The target is a ferredoxin from Planctomycetia.

Target sequence: MSTATASMQECIQNCQECQTICADMLTSHCLVEGGDHVEQTHVKRMLDCIAACGACIDFMSRNSENHSLYCRACAEICKACAESCEKVGGMEKCVECCRTCEQSCSSMAA

Starting minibinder: GEEQARWLMLVVYPLLARAYAQMYAWKVRKYARRGDRRKARIWRRRLRRFIRGTRRFLRRLRRKVRRAKNLEELFKIEREEARRLLRLPKEV

A model of the two together, with the target as the first chain:
């Protein structure tokens, strides 16, 4: 019951929201827009972020001894995704959620 | 180009399908932990339906993409099929 702290629960929520927003933006926005939005590096960074957030939720939800290690990787992945979204433009929701997720994951990794 | 379109439909779409399945599964676990048996059951049913539908959809999509001869045919497939992919239902 108390396997997760209040800050860990917040990080879980941020990762859930980020995964959802990035998946929805990739499917509903990026794939529709084409061009820079489907450039291979950008799409790969979006997919990495979606996968990393999912894994982070899993590790934190089980209070795995390795959650801090994985949160460190997730923070870097979210950072790269946010930067890609900024470069492409028109992805403000993804930038916001990736920056929030980067921040909370960095805190969990400290 | 043609390789990009194939990559999107043959690689990216299945990975997105996996991500959505994880999001459905998380909803099931969330409501089960809260003791909300009704919502957990709804999301469990949604997850099963999503997996079945997605497997059929991806099989059909792969078949059409493999038969496509050029970029124009690939865009037609994308227009007709791929945009129906993967929407998370609104919270009940």
């Amino acid at each position: 019951m108390s396997t997760a702290t209040a800050s860990m629960q917040e990080c879980i929520q941020n990762c859930q929201e980020c995964q959802t927003i990035c998946a929805d933006m990739l499917t509903s926005h990026c794939l529709v827009e084409g061009g820079d939005h489907v450039e291979q590096t950008h799409v790969k960074r979006m997919l990495d972020c979606i996968a990393a957030c999912g894994a982070c939720i899993d590790f934190m939800s089980r209070n795995s001894e390795n959650h801090s290690l994985y949160c460190r990787a997730c923070a870097e992945i979210c950072k790269a995704c946010a930067e890609s979204c900024e470069k492409v433009g028109g992805m403000e929701k993804c930038v916001e959620c990736c920056r929030t997720c980067e921040q909370s994951c960095s805190s969990m990794a400290a | 180009g043609e390789e990009q379109a194939r990559w999107l439909m043959l690689v990216v779409y299945p990975l997105l399908a996996r991500a959505y399945a994880q999001m459905y599964a998380w909803k099931v676990r969330k409501y089960a932990r809260r003791g909300d048996r009704r919502k957990a059951r709804i999301w469990r049913r949604r997850l099963r339906r999503f997996i079945r539908g997605t497997r059929r959809f991806l099989r059909r999509l792969r078949r059409k993409v493999r038969r496509a001869k050029n970029l124009e045919e690939l865009f037609k497939i994308e227009r007709e099929e791929a945009r129906r992919l993967l929407r998370l239902p609104k919270e009940v």

All structures and binding effects here are computed rather than measured, and may be mistaken.

The first variant is A19S/W26Y, in the binder's first helix. Ala19 grazes the target's Gln19 and Ile50, while Trp26 rests against its Ile12, Gln16, Ile57 and Ser61 and hydrogen-bonds to Gln16. Predicted binding is essentially unchanged, so the starting design remains the template, the best design so far and the basis for the next variant. Ser19 still grazes Ile50 and Tyr26 still meets Gln16 and Ile57, suggesting that tryptophan's full reach is dispensable.

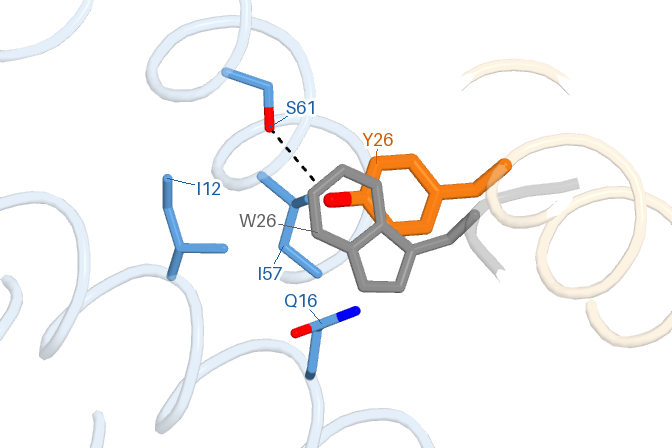
W26Y, with the old side chain in gray, the new one in orange, and target residues Ile12, Gln16, Ile57 and Ser61 in blue. Dashes in these pictures mark polar contacts in a single prediction; the text goes by what most predictions agree on, which may be fewer bonds.

L8P/L86M changes Leu8, which lies against the target's Leu31 and Val38, and Leu86 in the third helix, which brushes target Thr27. Predicted binding is sharply reduced, and no reliable bound arrangement emerges. Proline tends to disrupt helices and is the likelier cause, though the substitutions are not tested separately.

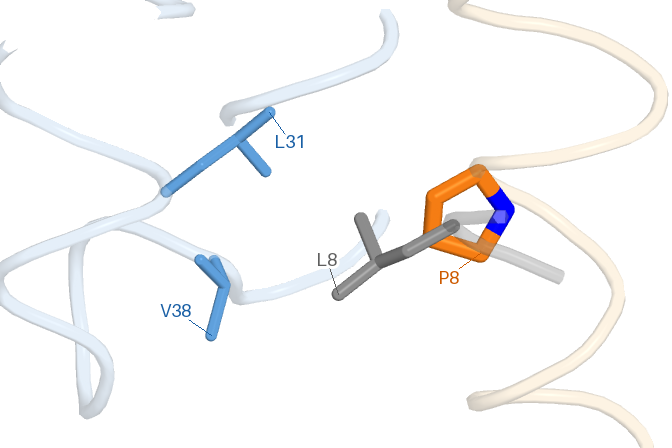
L8P beside target residues Leu31 and Val38.

Q4F/W26L replaces Gln4, which hydrogen-bonds to the backbone of target Val38, and Trp26, with its contacts around target Gln16 and Ile57. The variant underperforms in silico, and its placement is uncertain. Neither new side chain can form hydrogen bonds, which may account for the loss.

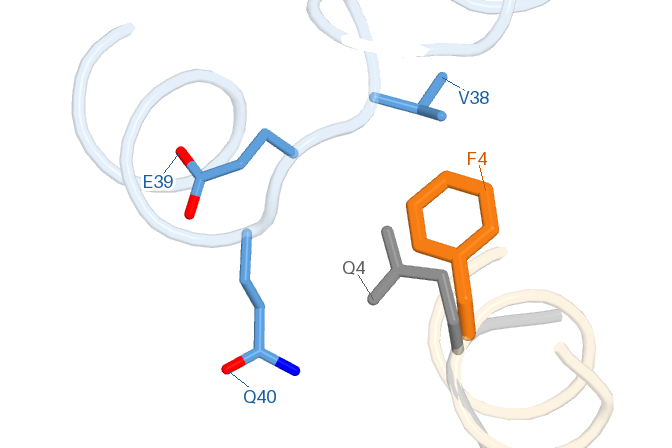
Q4F overlaid on the template's pose, near target Val38, Glu39 and Gln40.

V12M lengthens a binder side chain that nestles against the target's Val43 and Leu47. This is predicted to impair binding severely. The binder finds no convincing position, perhaps because methionine is too long for the space that valine fills.

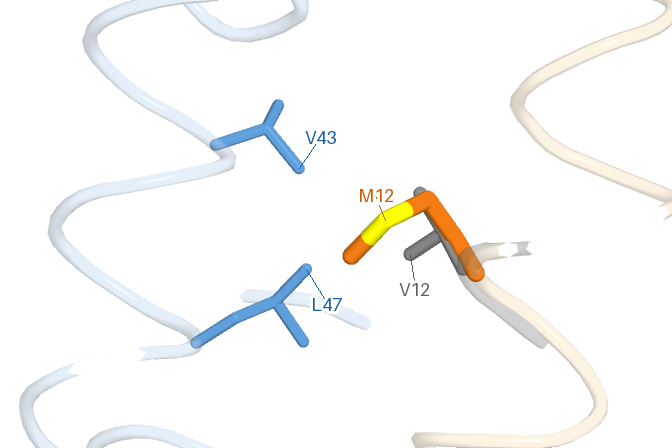
V12M overlaid on the template's pose, with target Val43 and Leu47.

L8E puts a charge where the binder's Leu8 meets target Leu31 and Val38. The result is expected to be a much weaker binder. There is no dependable model of its contacts, but burying a carboxylate against hydrophobic side chains is probably costly.

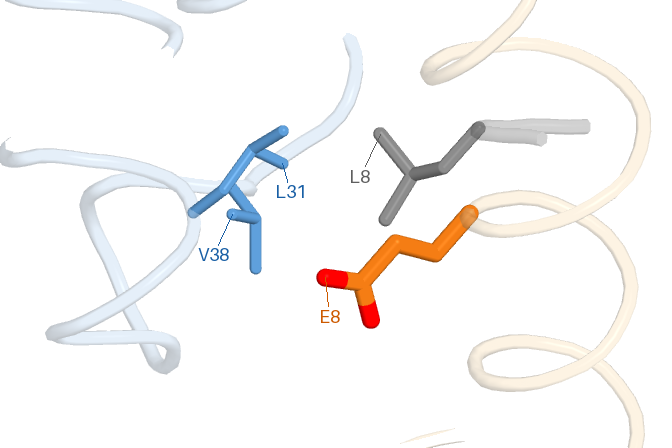
L8E next to target Leu31 and Val38.

In Y20Q/M23H, the outgoing Tyr20 touches target Ala23 and hydrogen-bonds to Asp24, while Met23 lies along target Gln19 and Thr20. Predicted binding is greatly reduced, leaving the complex poorly defined. Both substitutions trade hydrophobic surface for more polar groups, and either could be responsible.

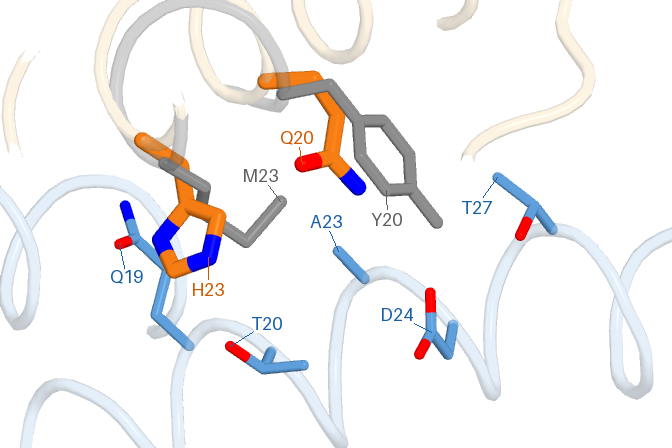
Y20Q and M23H overlaid on the template's pose, with target Gln19, Thr20, Ala23, Asp24 and Thr27.

M23I changes only the methionine that contacts target Gln19 and Thr20. Predicted binding is improved, and this variant becomes the template. Ile23 keeps the same partners, while the binder's Trp26 loses touch with target Ser61. The contacts do not explain the gain, though a less flexible side chain may cost less to hold in place.

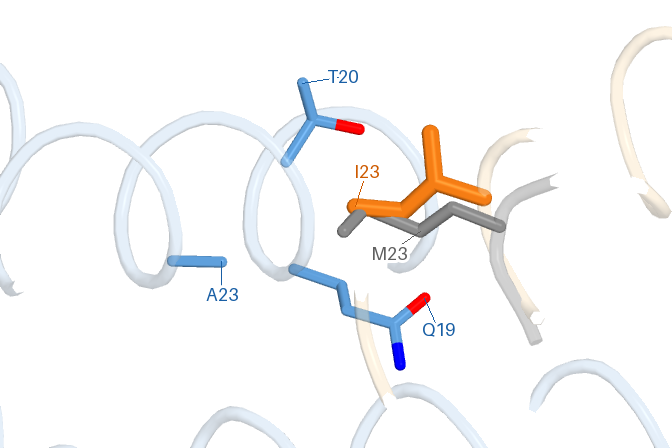
M23I with target Gln19, Thr20 and Ala23.

Q4E/Y20S alters Gln4, bonded to the backbone of target Val38, and Tyr20, which in this template touches target Ala23 and hydrogen-bonds to Thr27. The pair is predicted to impair binding. Glu4 only skims target Gln40 and Ser20 has no lasting partner, although the binder's Leu8 gains contact with Val38. Serine is probably too short, and glutamate lacks glutamine's hydrogen-bond donor.

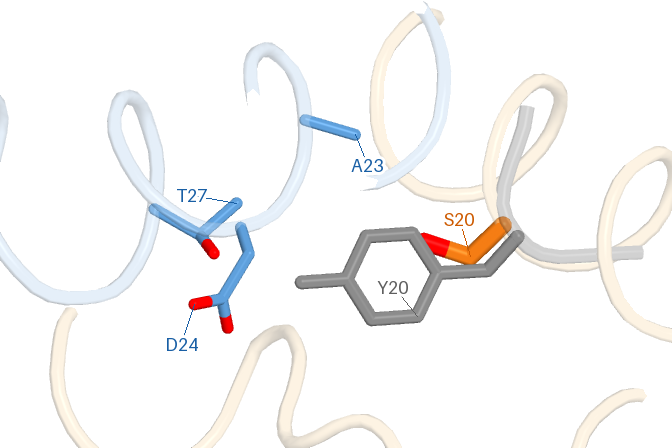
Y20S near target Ala23, Asp24 and Thr27.

Q4H swaps out the glutamine that reaches the backbone of target Val38. This variant underperforms badly in silico and has no trustworthy docked structure. Histidine can form hydrogen bonds, but its ring may not reproduce glutamine's reach and geometry.

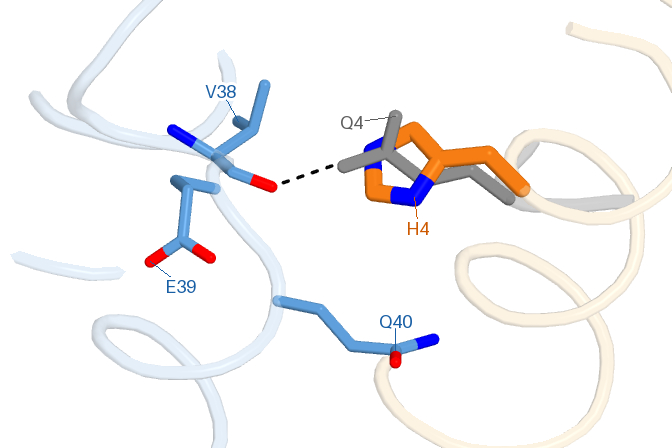
Q4H alongside target Val38, Glu39 and Gln40.

W7N removes a large binder ring that covers target Gln40, Val43 and Lys44. Predicted binding drops steeply, and the new contacts cannot be assigned with confidence. Asparagine is likely too small and polar to cover the same surface.

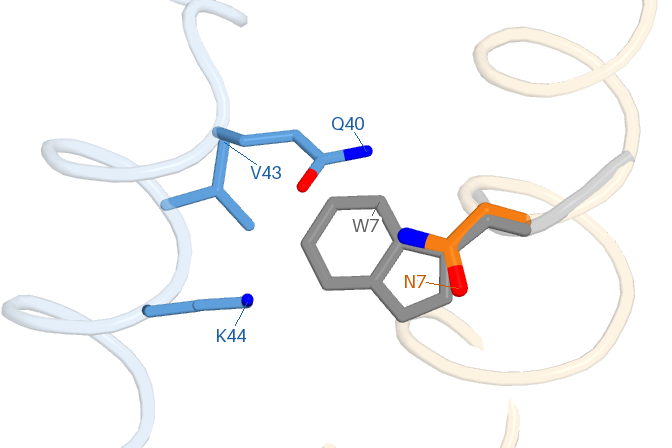
W7N overlaid on the template's pose, with target Gln40, Val43 and Lys44.

V12I adds a single carbon to the valine sitting against target Val43 and Leu47. A far weaker binder is expected, again without a well-defined complex. Together with V12M, this suggests a tight site with little spare room.

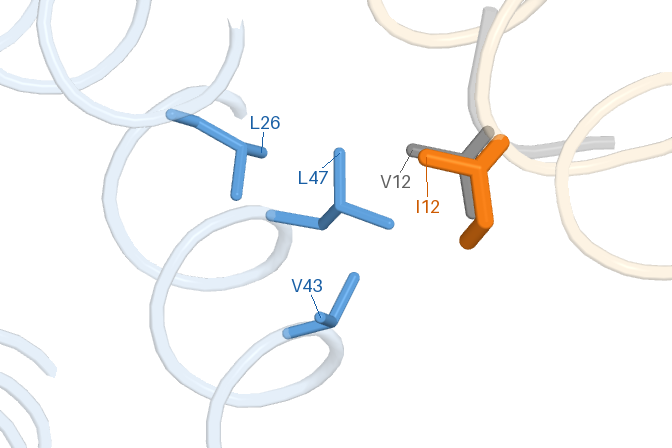
V12I among target Leu26, Val43 and Leu47.

Y20H/R83T replaces Tyr20, which contacts target Ala23 and Thr27, and the third helix's Arg83, which leans on target Val32. Predicted binding is strongly reduced. His20 still meets Ala23 but lacks the hydrogen bond to Thr27, and Thr83 makes no consistent contact. Shorter reach at either position could explain the result.

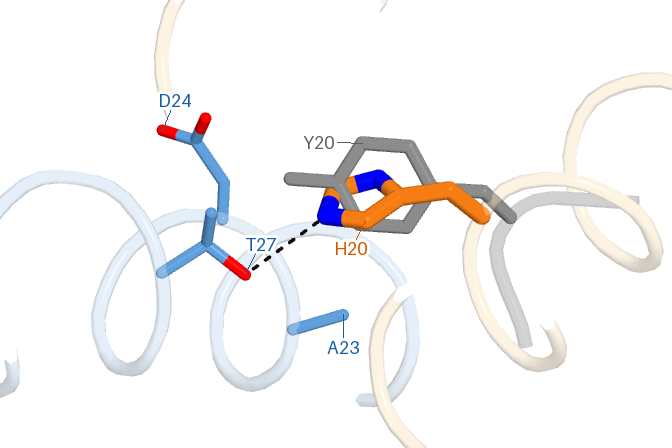
Y20H with target Ala23, Asp24 and Thr27.

E78R/L86Y modifies the third helix, where Glu78 just reaches target Leu31 and Leu86 rests on target Thr27. The variant outperforms the template in silico, and both substitutions are carried forward. Arg78 hydrogen-bonds to the backbone of Leu31, and while Tyr86 only brushes Thr27, the binder's Leu85 now settles against Thr27 and Leu31. The helix may be better seated, but neither substitution can be credited alone.

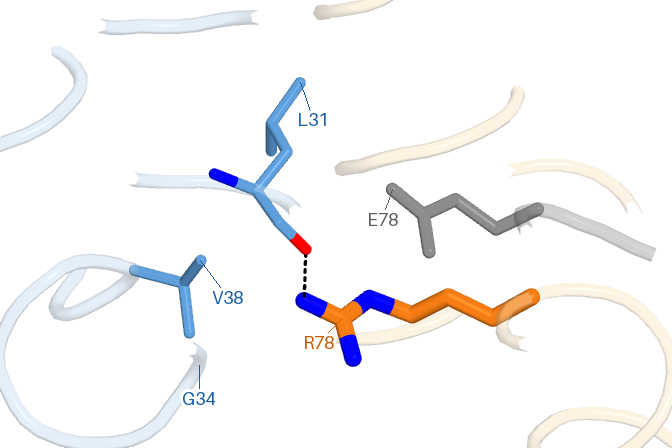
E78R near target Leu31, Gly34 and Val38.

L15E exchanges a first-helix leucine, in contact with target Leu47, for glutamate. This is predicted to improve binding, so Glu15 joins the template. It still lies against Leu47, as the binder's Leu16 now does, and Tyr20 gains a hydrogen bond to the backbone of target Ala23, while Leu85 loses target Leu31. Position 15 may sit at the rim, where glutamate's carbons can touch the target while its charge stays in water.

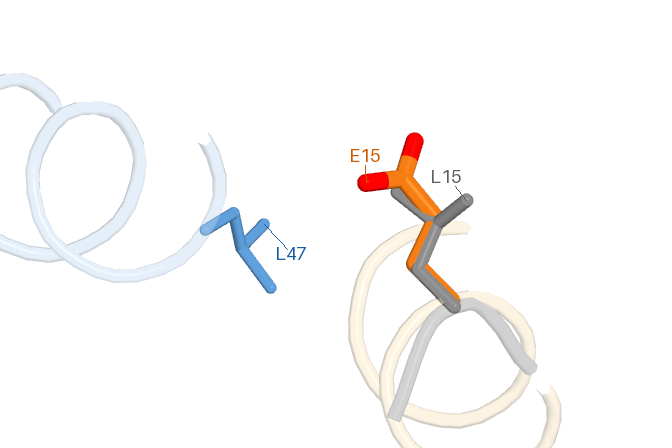
L15E beside target Leu47.

L8T/W26R changes Leu8 and Trp26, which at this stage contact target Val38 and Ile57, respectively. Predicted binding is reduced. Arg26 meets target Gln16 and Ile57 and hydrogen-bonds to Gln19, but Thr8 only grazes target Leu31. The binder's Tyr20 and Arg78 also lose hydrogen bonds to the target backbone, and Ile23 loses Gln19. Poorer hydrophobic contact at position 8 may loosen the wider interface.

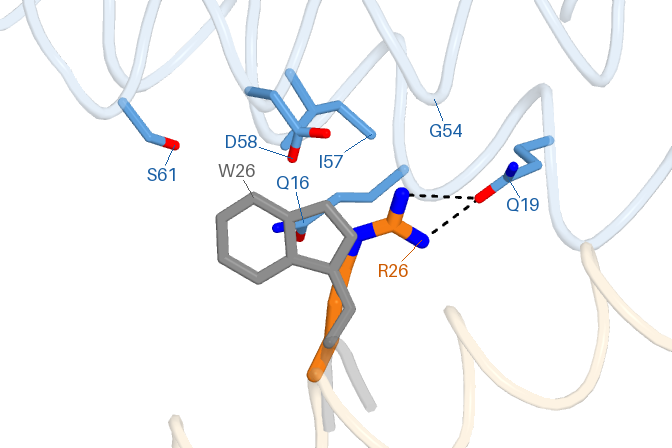
W26R with target Gln16, Gln19, Gly54, Ile57, Asp58 and Ser61.

W26R/P89K again replaces the tryptophan on target Ile57, this time with a change at Pro89, a third-helix residue with no regular target partner. The variant is expected to be a stronger binder and becomes the template. Arg26 keeps Ile57 and hydrogen-bonds to target Gln19, while Lys89 forms a salt bridge with target Asp24. The binder's Leu8 gains target Leu31 and Val43, and Tyr20 trades its packing against Thr27 for a hydrogen bond to the Asp24 backbone. Either substitution may supply the gain, but the comparison points to L8T as the previous variant's likely problem.

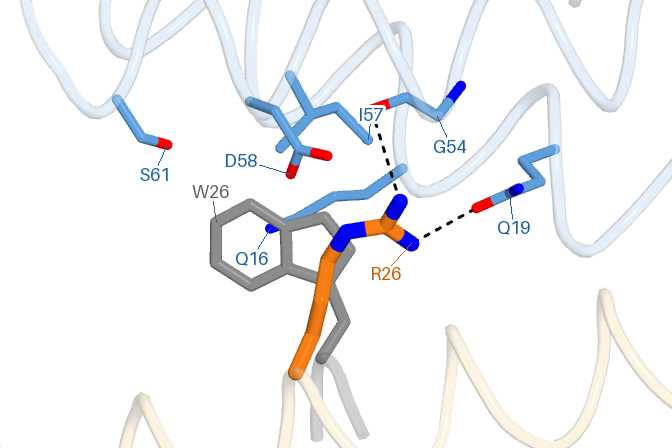
W26R amid target Gln16, Gln19, Gly54, Ile57, Asp58 and Ser61.

E15R/L85G reverses the charge facing target Leu47 and removes the leucine side chain resting on target Thr27. Predicted binding is much reduced. Both new residues make only faint contact with those partners. The binder's Leu8 also loses target Leu31, and hydrogen bonds from Tyr20 to target Thr27 and from Arg78 to target Val32 disappear. Glycine may destabilize the third helix, and the charge reversal could contribute too.

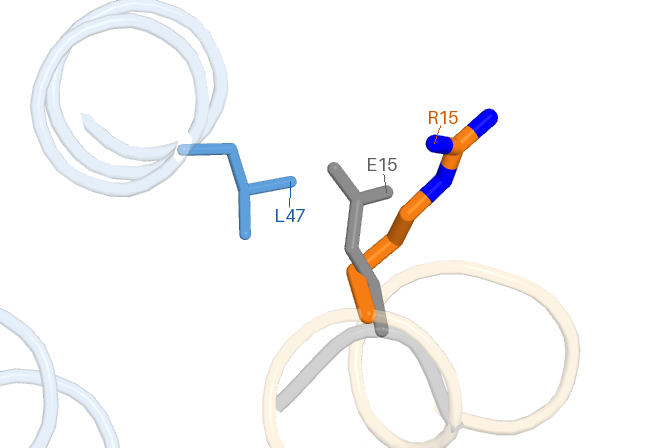
E15R next to target Leu47.

V12Y/R78I replaces the valine against target Val43 and Leu47 and the arginine bonded to the backbone of target Leu31 and Val32. The variant underperforms by a wide margin in silico, with no clear binding orientation. Tyrosine probably overcrowds position 12, and isoleucine's side chain cannot make arginine's hydrogen bonds.

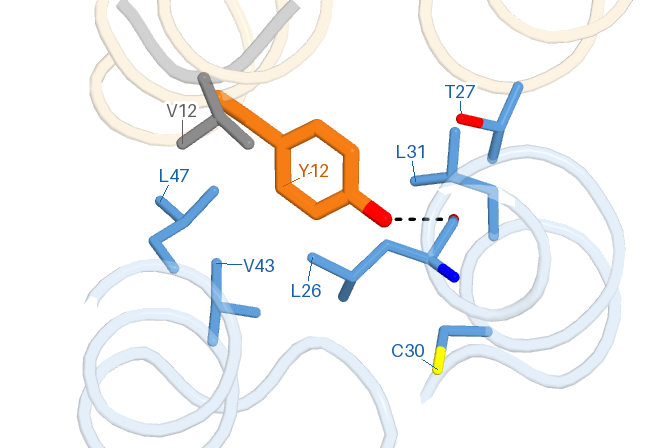
V12Y with target Leu26, Thr27, Cys30, Leu31, Val43 and Leu47.

The best design overall carries L15E/M23I/W26R/E78R/L86Y/P89K. It is predicted to bind far better than the starting design, with a confidently modelled interface.

Final sequence: GEEQARWLMLVVYPELARAYAQIYARKVRKYARRGDRRKARIWRRRLRRFIRGTRRFLRRLRRKVRRAKNLEELFKIRREEARRLYRLKKEV

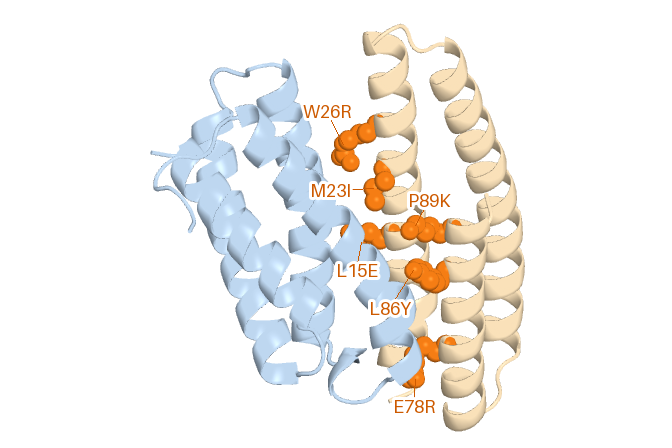
The final complex, with the target in pale blue, the binder in pale orange, and side chains that differ from the start as orange spheres.

For this target, the predictions favor a closely fitted hydrophobic face on the binder's first helix: a broad ring at position 7, leucine at 8 and a compact valine at 12, set against target Leu31, Val38, Val43 and Leu47. The binder's Tyr13 and Leu16 extend that face but were never varied. Around it, the favored residues are Gln4 to reach the backbone of target Val38, Tyr20 to bond with target Asp24 and Thr27, and Ile23 against target Gln19 and Thr20. Position 15 prefers glutamate to leucine, and position 26 appears to accept tyrosine or arginine.

On the third helix, the best-scoring combination places long, positive side chains at 78 and 89, reaching the target's Leu31 and Val32 backbone and its Asp24, with Leu85 and Tyr86 covering target Thr27. The predictions argue against enlarging Val12, putting a small polar residue at 7, or placing polar residues or proline at 8. Replacing Gln4 also looks unfavorable, as does shortening Tyr20, though the latter was only tried alongside other substitutions.